# Designing a Minibinder Against an Ecp2 Effector Protein-like Domain

The target is an Ecp2 effector protein-like domain-containing protein from *Aspergillus*. All structures and binding outcomes described here were computed by a prediction model, not measured in a laboratory.

Target sequence: MRYSIAASIACLLALTQAAPTSNELVARKSVNDCQDSTFVDQGSEGSPDISDCQHIVENIRGGGTWKVSQIGAHYTLVNFGTCAFGAEGNAANTAYMGNQDIMDIINESIAKFGRPDGKVGAKGRVDCKSDRGGMGVGRLDWGIFHT

Starting binder sequence: QERLTFVSVRQDENDPAVFRFQFEDEDGNPVNDPFRVLPESDEVPVRFIQALREDGVDLSAVRERLEAGKDEWGEPAARLIAAVERVL

## Strand 3 and its neighbor, strand 2

The starting design was the first current lead, and the first mutant carried F to M at position 35, in the binder's strand 3. Its predicted binding strength was lower than the current lead's, so F35 stayed. In the lead, F35 packed against the target's G72. With M35 the model did not settle on a trustworthy pose, so no new contacts can be read. Methionine is also hydrophobic but lacks an aromatic ring, which may be what this spot missed.

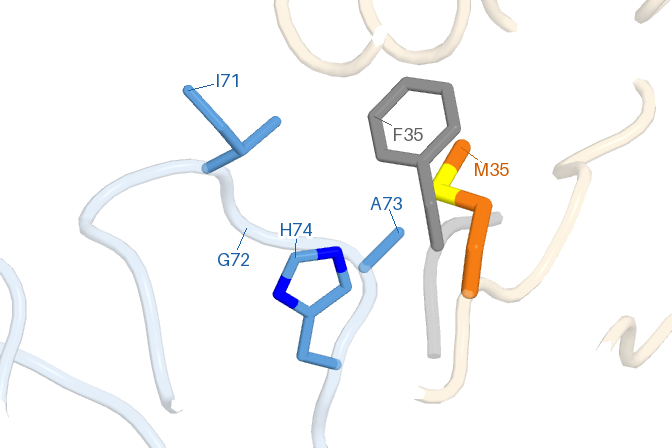
Close-up of F35M, with the old side chain in gray, the new one in orange and the target's I71, G72, A73 and H74 in blue. Here and below, any dashes link polar atoms that lie close in one sampled model; a bond that most other predictions lack is treated as absent in the text.

The next mutant combined D to T at position 25, in strand 2, with R to W at position 36, in strand 3. When the pair was modeled, the complex was predicted to be strongly destabilized, and the lead was unchanged. D25 had no lasting contact with the target, and R36 only grazed the target's G72 and H74. No reliable pose emerged for the mutant, so the contacts neither explain the large drop nor divide it between the two replacements.

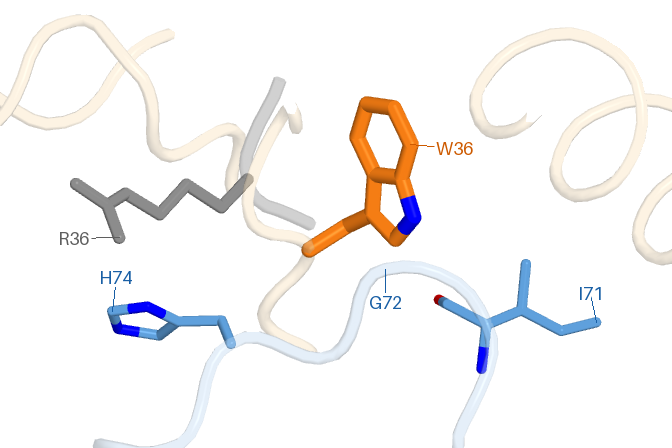
Close-up of R36W laid onto the earlier design's pose, with the target's I71, G72 and H74.

R to L at position 20, in strand 2, came next as a single replacement. The verdict was destabilizing for predicted binding, and R20 was kept. In the lead, R20 lightly touched the target's T76 and L77. The mutant's pose was too uncertain to show what L20 did. Leucine has neither arginine's charge nor its capacity for side-chain hydrogen bonds, and that loss of polarity may have mattered at this edge.

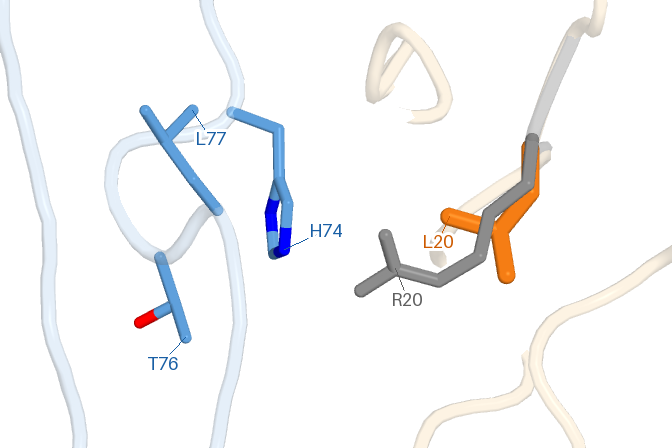
Close-up of R20L laid onto the earlier design's pose, with the target's H74, T76 and L77.

Another mutant paired R to K at position 3, in a loop, with F to D at position 35. With both introduced, binding was predicted to weaken greatly, and the current lead remained in place. R3 had no steady partner on the target, and its replacement kept the positive charge. F35 was the residue packing on the target's G72. A small, charged aspartate is a poor substitute for a hydrophobic ring, a likely contributor here, though the two changes were not tested apart and the pose was unclear.

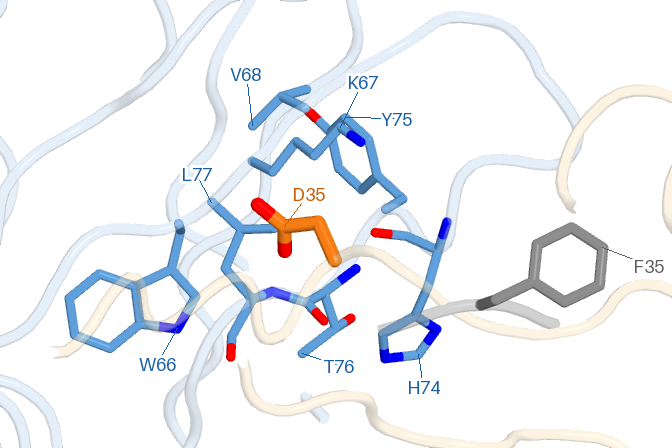
Close-up of F35D laid onto the earlier design's pose, with the target's W66, K67, V68, H74, Y75, T76 and L77.

## Helix 1 and the N-terminal loop

D to N at position 55 moved attention to helix 1. Predicted binding strength was level with the current lead's, so the lead did not change. D55 formed a salt bridge with the target's K67 but also sat near the target's D131, which carries the same negative charge. N55 kept a hydrogen bond to K67. Losing the attraction to K67 may have been balanced by losing the repulsion from D131. Elsewhere, the binder's N29 came to rest against the target's K29, while F35 lost its packing on G72.

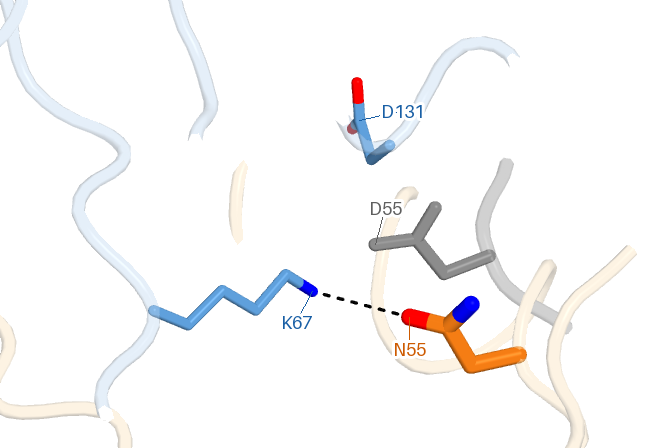
Close-up of D55N, with the target's K67 and D131.

The following mutant joined Q to F at position 1, in the N-terminal loop, with P to A at position 30, in strand 3. When it was modeled, the stability of the complex was essentially unaffected, and neither replacement was carried forward. Q1 had brushed the target's R132, and F1 brushed G133 instead. At position 30, the backbone hydrogen bond to the backbone of the target's T65 survived the change. That preserved link may be why alanine was tolerated, with little riding on the side chain itself.

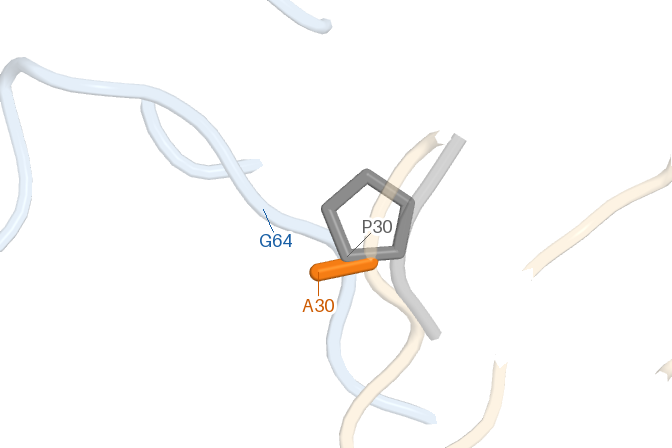
Close-up of P30A, with the target's G64.

E to R at position 2, in the same loop, was tested alone. It was neutral for predicted binding, and E2 stayed in the lead. E2 had no steady contact with the target. R2 packed on the target's Y96, but it also came close to K129, another positive charge. The new packing may have been offset by that repulsion.

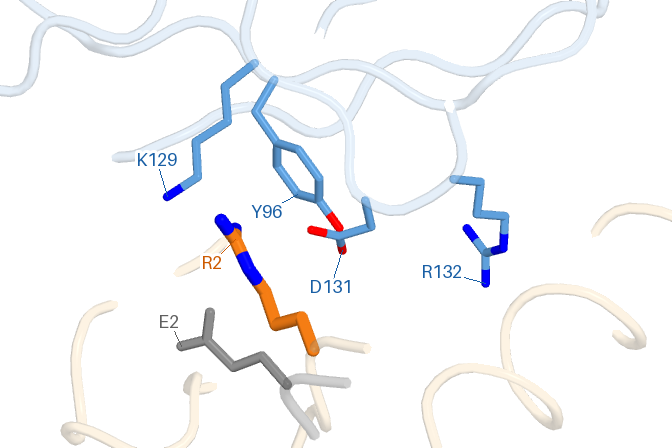
Close-up of E2R, with the target's Y96, K129, D131 and R132.

A to F at position 51 placed a large aromatic side chain on helix 1. With this replacement, binding was predicted to stay about the same, so the lead kept A51. The alanine had only skimmed the target's I71. F51 packed on I71 and R132, and the backbone at position 51 formed a hydrogen bond to R132. At the same time, F35 no longer packed on G72. The gain on the helix may simply have been paid for by that loss on strand 3.

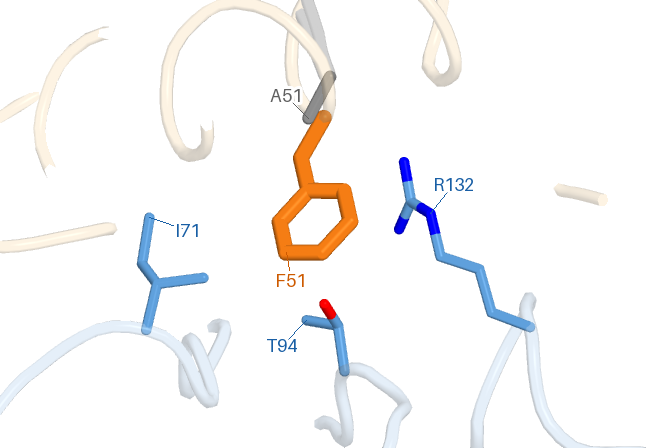
Close-up of A51F, with the target's I71, T94 and R132.

## Along strand 3, from N29 to R36

Back on strand 3, one mutant carried F to N at position 35 together with R to T at position 36. Its predicted binding strength was far lower than the current lead's, and both original residues were retained. F35 had packed on the target's G72, while R36 made only slight contact with G72 and H74. The model gave no dependable pose for the mutant. Swapping a hydrophobic ring for a small polar group plausibly hurt, but the share due to position 36 is unknown.

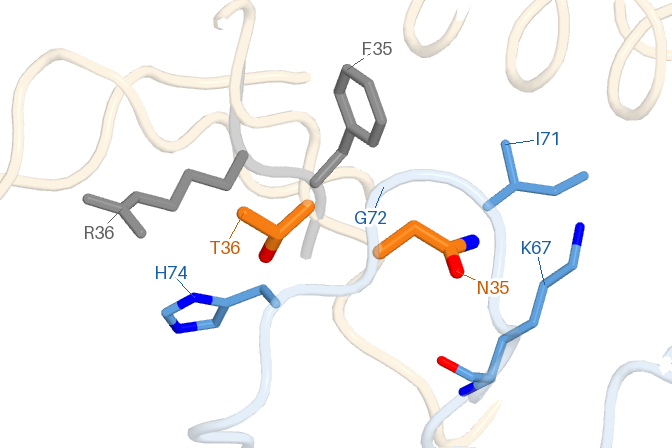
Close-up of F35N and R36T laid onto the earlier design's pose, with the target's K67, I71, G72 and H74.

N to V at position 32 changed a residue with several contacts. When it was modeled, the complex was predicted to be destabilized, and N32 stayed. N32 shared backbone hydrogen bonds with the target's T65 and K67, used its side chain to hydrogen-bond to the backbone of T65, and packed on W66. Valine cannot make that side-chain hydrogen bond and offers only a small surface to the tryptophan. Either shortfall could have contributed, but the uncertain pose leaves this open.

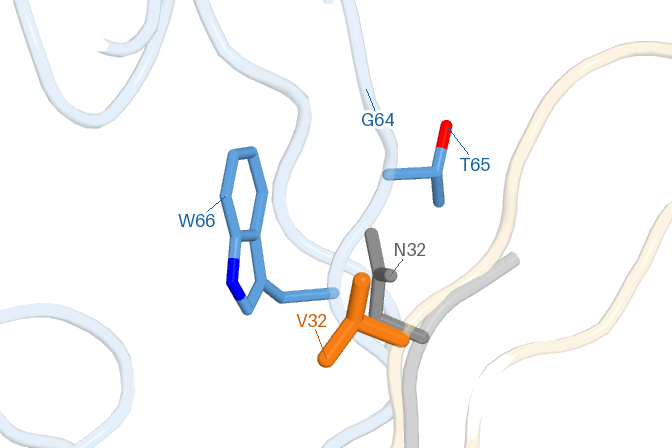
Close-up of N32V, with the target's G64, T65 and W66.

One residue along, D to Q at position 33 was tried. The verdict was strongly stabilizing for predicted binding, and this mutant became the current lead. D33 had packed on the target's K67 and formed a salt bridge with it. Q33 still packed on K67, but without the salt bridge. The contacts therefore do not explain the size of the gain. They show only that a negative charge was not required here.

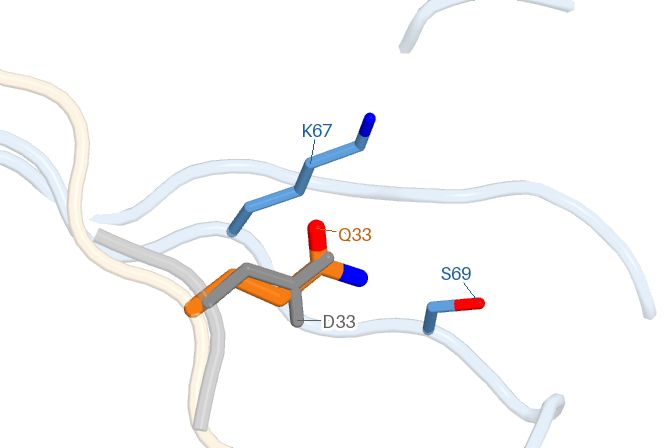
Close-up of D33Q, with the target's K67 and S69.

With Q33 in place, the next mutant combined E to P at position 13, in a loop, with R to E at position 36. Binding was predicted to improve, and both replacements entered the current lead. Position 13 had no steady contact with the target before or after. R36 had barely met G72, A73 and H74. E36 packed on H74 and hydrogen-bonded to it, and its backbone paired with that of G72. These new contacts may account for some of the gain, though an indirect effect of P13 cannot be excluded.

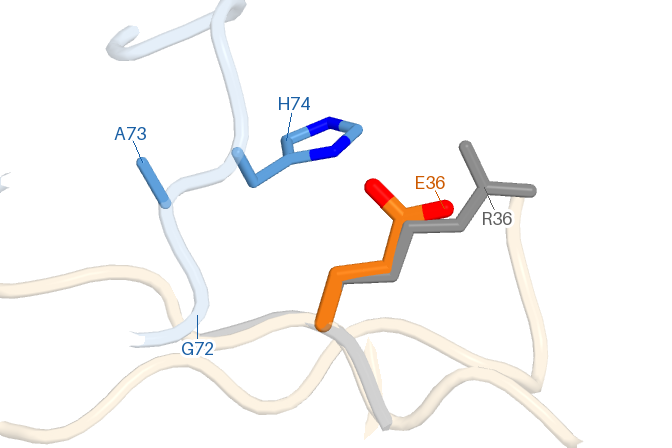
Close-up of R36E, with the old binder laid onto the new pose and the target's G72, A73 and H74.

P to L at position 34 was then paired with F to A at position 35. The mutant's predicted binding strength was far lower than the current lead's, so P34 and F35 were kept. P34 had packed on the target's H74 and L77. L34 held on to H74, adding a backbone hydrogen bond to that residue's backbone, but lost L77. A35 merely touched G72 and H74 where F35 had packed on G72. R20 also lost its side-chain hydrogen bond to the backbone of T76, F48 newly packed on G72, and D55 came near the like-charged D131. Alanine's small size probably cost packing, but the two replacements cannot be judged separately.

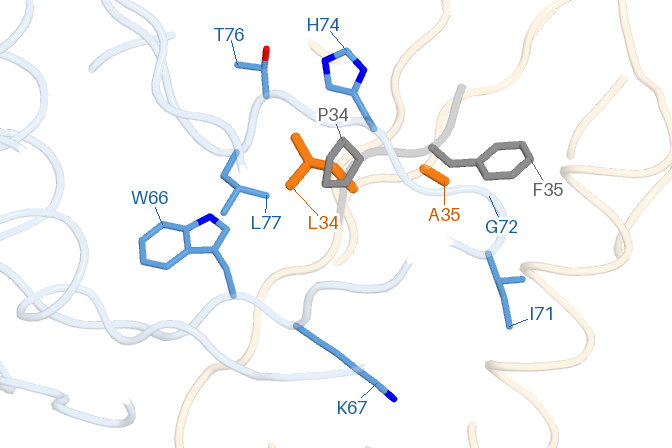
Close-up of P34L and F35A, with the target's W66, K67, I71, G72, H74, T76 and L77.

Position 33 was revisited with Q to M. When it was modeled, the complex was predicted to be strongly destabilized, and Q33 remained. In the lead, Q33 packed on the target's K67. No convincing pose was found for M33. Methionine is of similar size but lacks glutamine's polar amide, so polarity beside the lysine may be what counted.

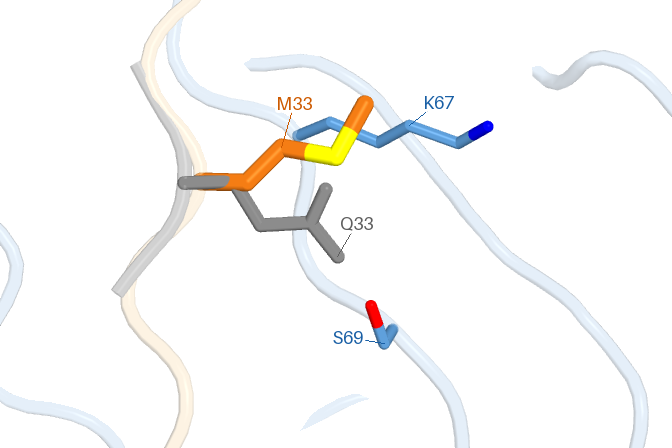
Close-up of Q33M, with the target's K67 and S69.

Two glutamines came in together next: N to Q at position 29 and P to Q at position 34. The pair was neutral for predicted binding, and the lead did not change. N29 had hydrogen-bonded to the target's K29, which Q29 only grazed. Q34 exchanged P34's packing on H74 and L77 for light touches across several residues between W66 and L77. F35 gained packing on I71, which may have compensated for the looser contacts.

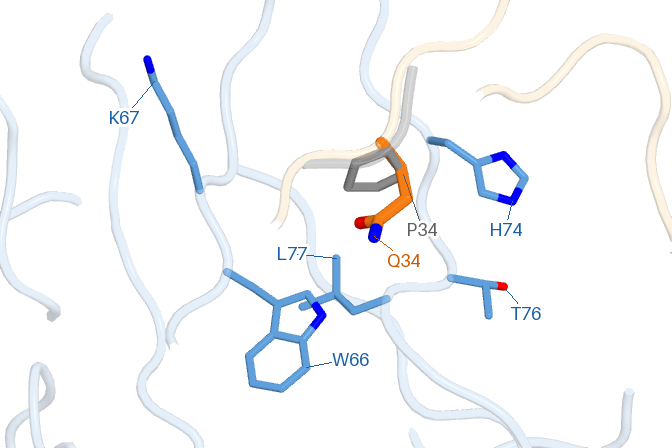
Close-up of P34Q, with the target's W66, K67, H74, T76 and L77.

N to F at position 32 and P to V at position 34 formed another pair. With both in the binder, binding was predicted to improve, and this mutant became the current lead. F32 kept the backbone hydrogen bonds to T65 and K67, gave up N32's side-chain bond to T65, and packed on G64 as well as W66. V34 packed on H74 but no longer on L77. F35 and V44 both gained packing on I71, while R20 lost its hydrogen bond to the backbone of T76. A broad aromatic ring against W66 is a plausible source of the gain, but V34 may have contributed too.

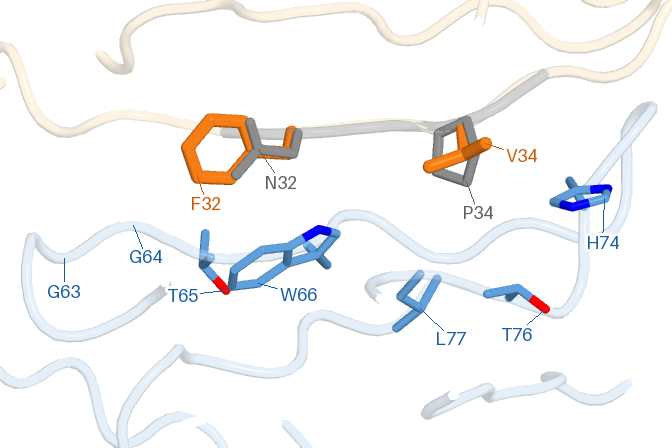
Close-up of N32F and P34V, with the target's G63, G64, T65, W66, H74, T76 and L77.

N to R at position 29 was tested on this new lead. Its predicted binding strength was level with the current lead's, and N29 was retained. N29 only lightly touched the target's K29. R29 lightly touched the target's V31 instead. Two positive charges would be expected to repel, which may be why R29 gained no hold on K29.

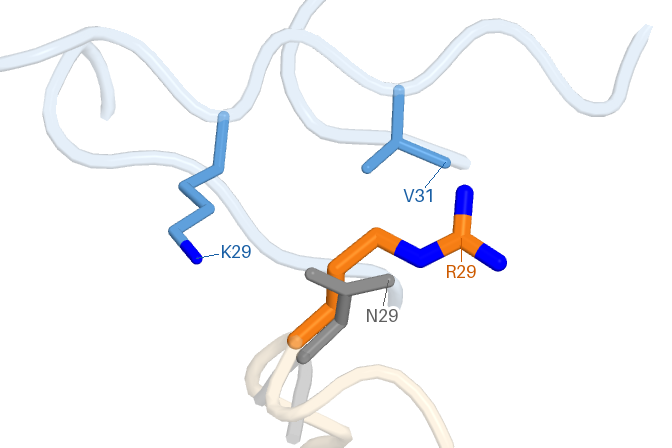
Close-up of N29R, with the target's K29 and V31.

The best design overall was therefore the mutant with F32 and V34, which also carried P13, Q33 and E36. Its binding was predicted to be far stronger than the starting design's, and the model was confident in its interface.

Final binder sequence: QERLTFVSVRQDPNDPAVFRFQFEDEDGNPVFQVFEVLPESDEVPVRFIQALREDGVDLSAVRERLEAGKDEWGEPAARLIAAVERVL

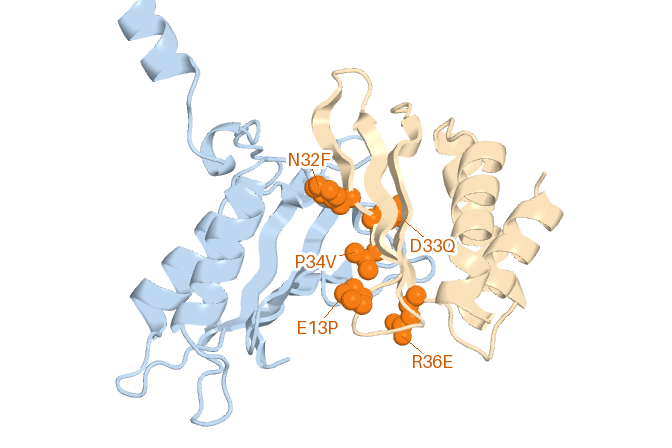
The whole final complex, with the target in pale blue, the binder in pale orange and the side chains that differ from the start shown as orange spheres.

## What this target wants from a binder

The predictions favor a binder whose strand 3 carries most of the interface, lying along the target from G64 to H74. Its backbone hydrogen bonds to T65, K67 and G72 are worth preserving.

Position 35 calls for phenylalanine, which packs on I71 and G72 in the final design. Methionine alone was predicted to be worse, and mutants containing aspartate, asparagine or alanine there did far worse, though each of those carried a second change. Position 33, beside K67, favors an uncharged polar side chain: glutamine was predicted to be far better than aspartate, and methionine far worse than glutamine. At position 32, a large aromatic facing W66 appears preferable to valine, although phenylalanine was tested only together with V34.

Position 36 seems to suit glutamate, which can hydrogen-bond to H74. That lesson is tentative, because every replacement there came with another. Position 34 is harder to read: valine came with a gain, glutamine with no change and leucine with a large loss, always in company. At position 20, arginine is favored over leucine.

The edges were more forgiving. Changes at positions 2, 29, 51 and 55 made little predicted difference, even when they added contacts. The predictions therefore advise against trading away the packing of F35 for new contacts at the rim, and against assuming that a salt bridge to K67 is always worth keeping.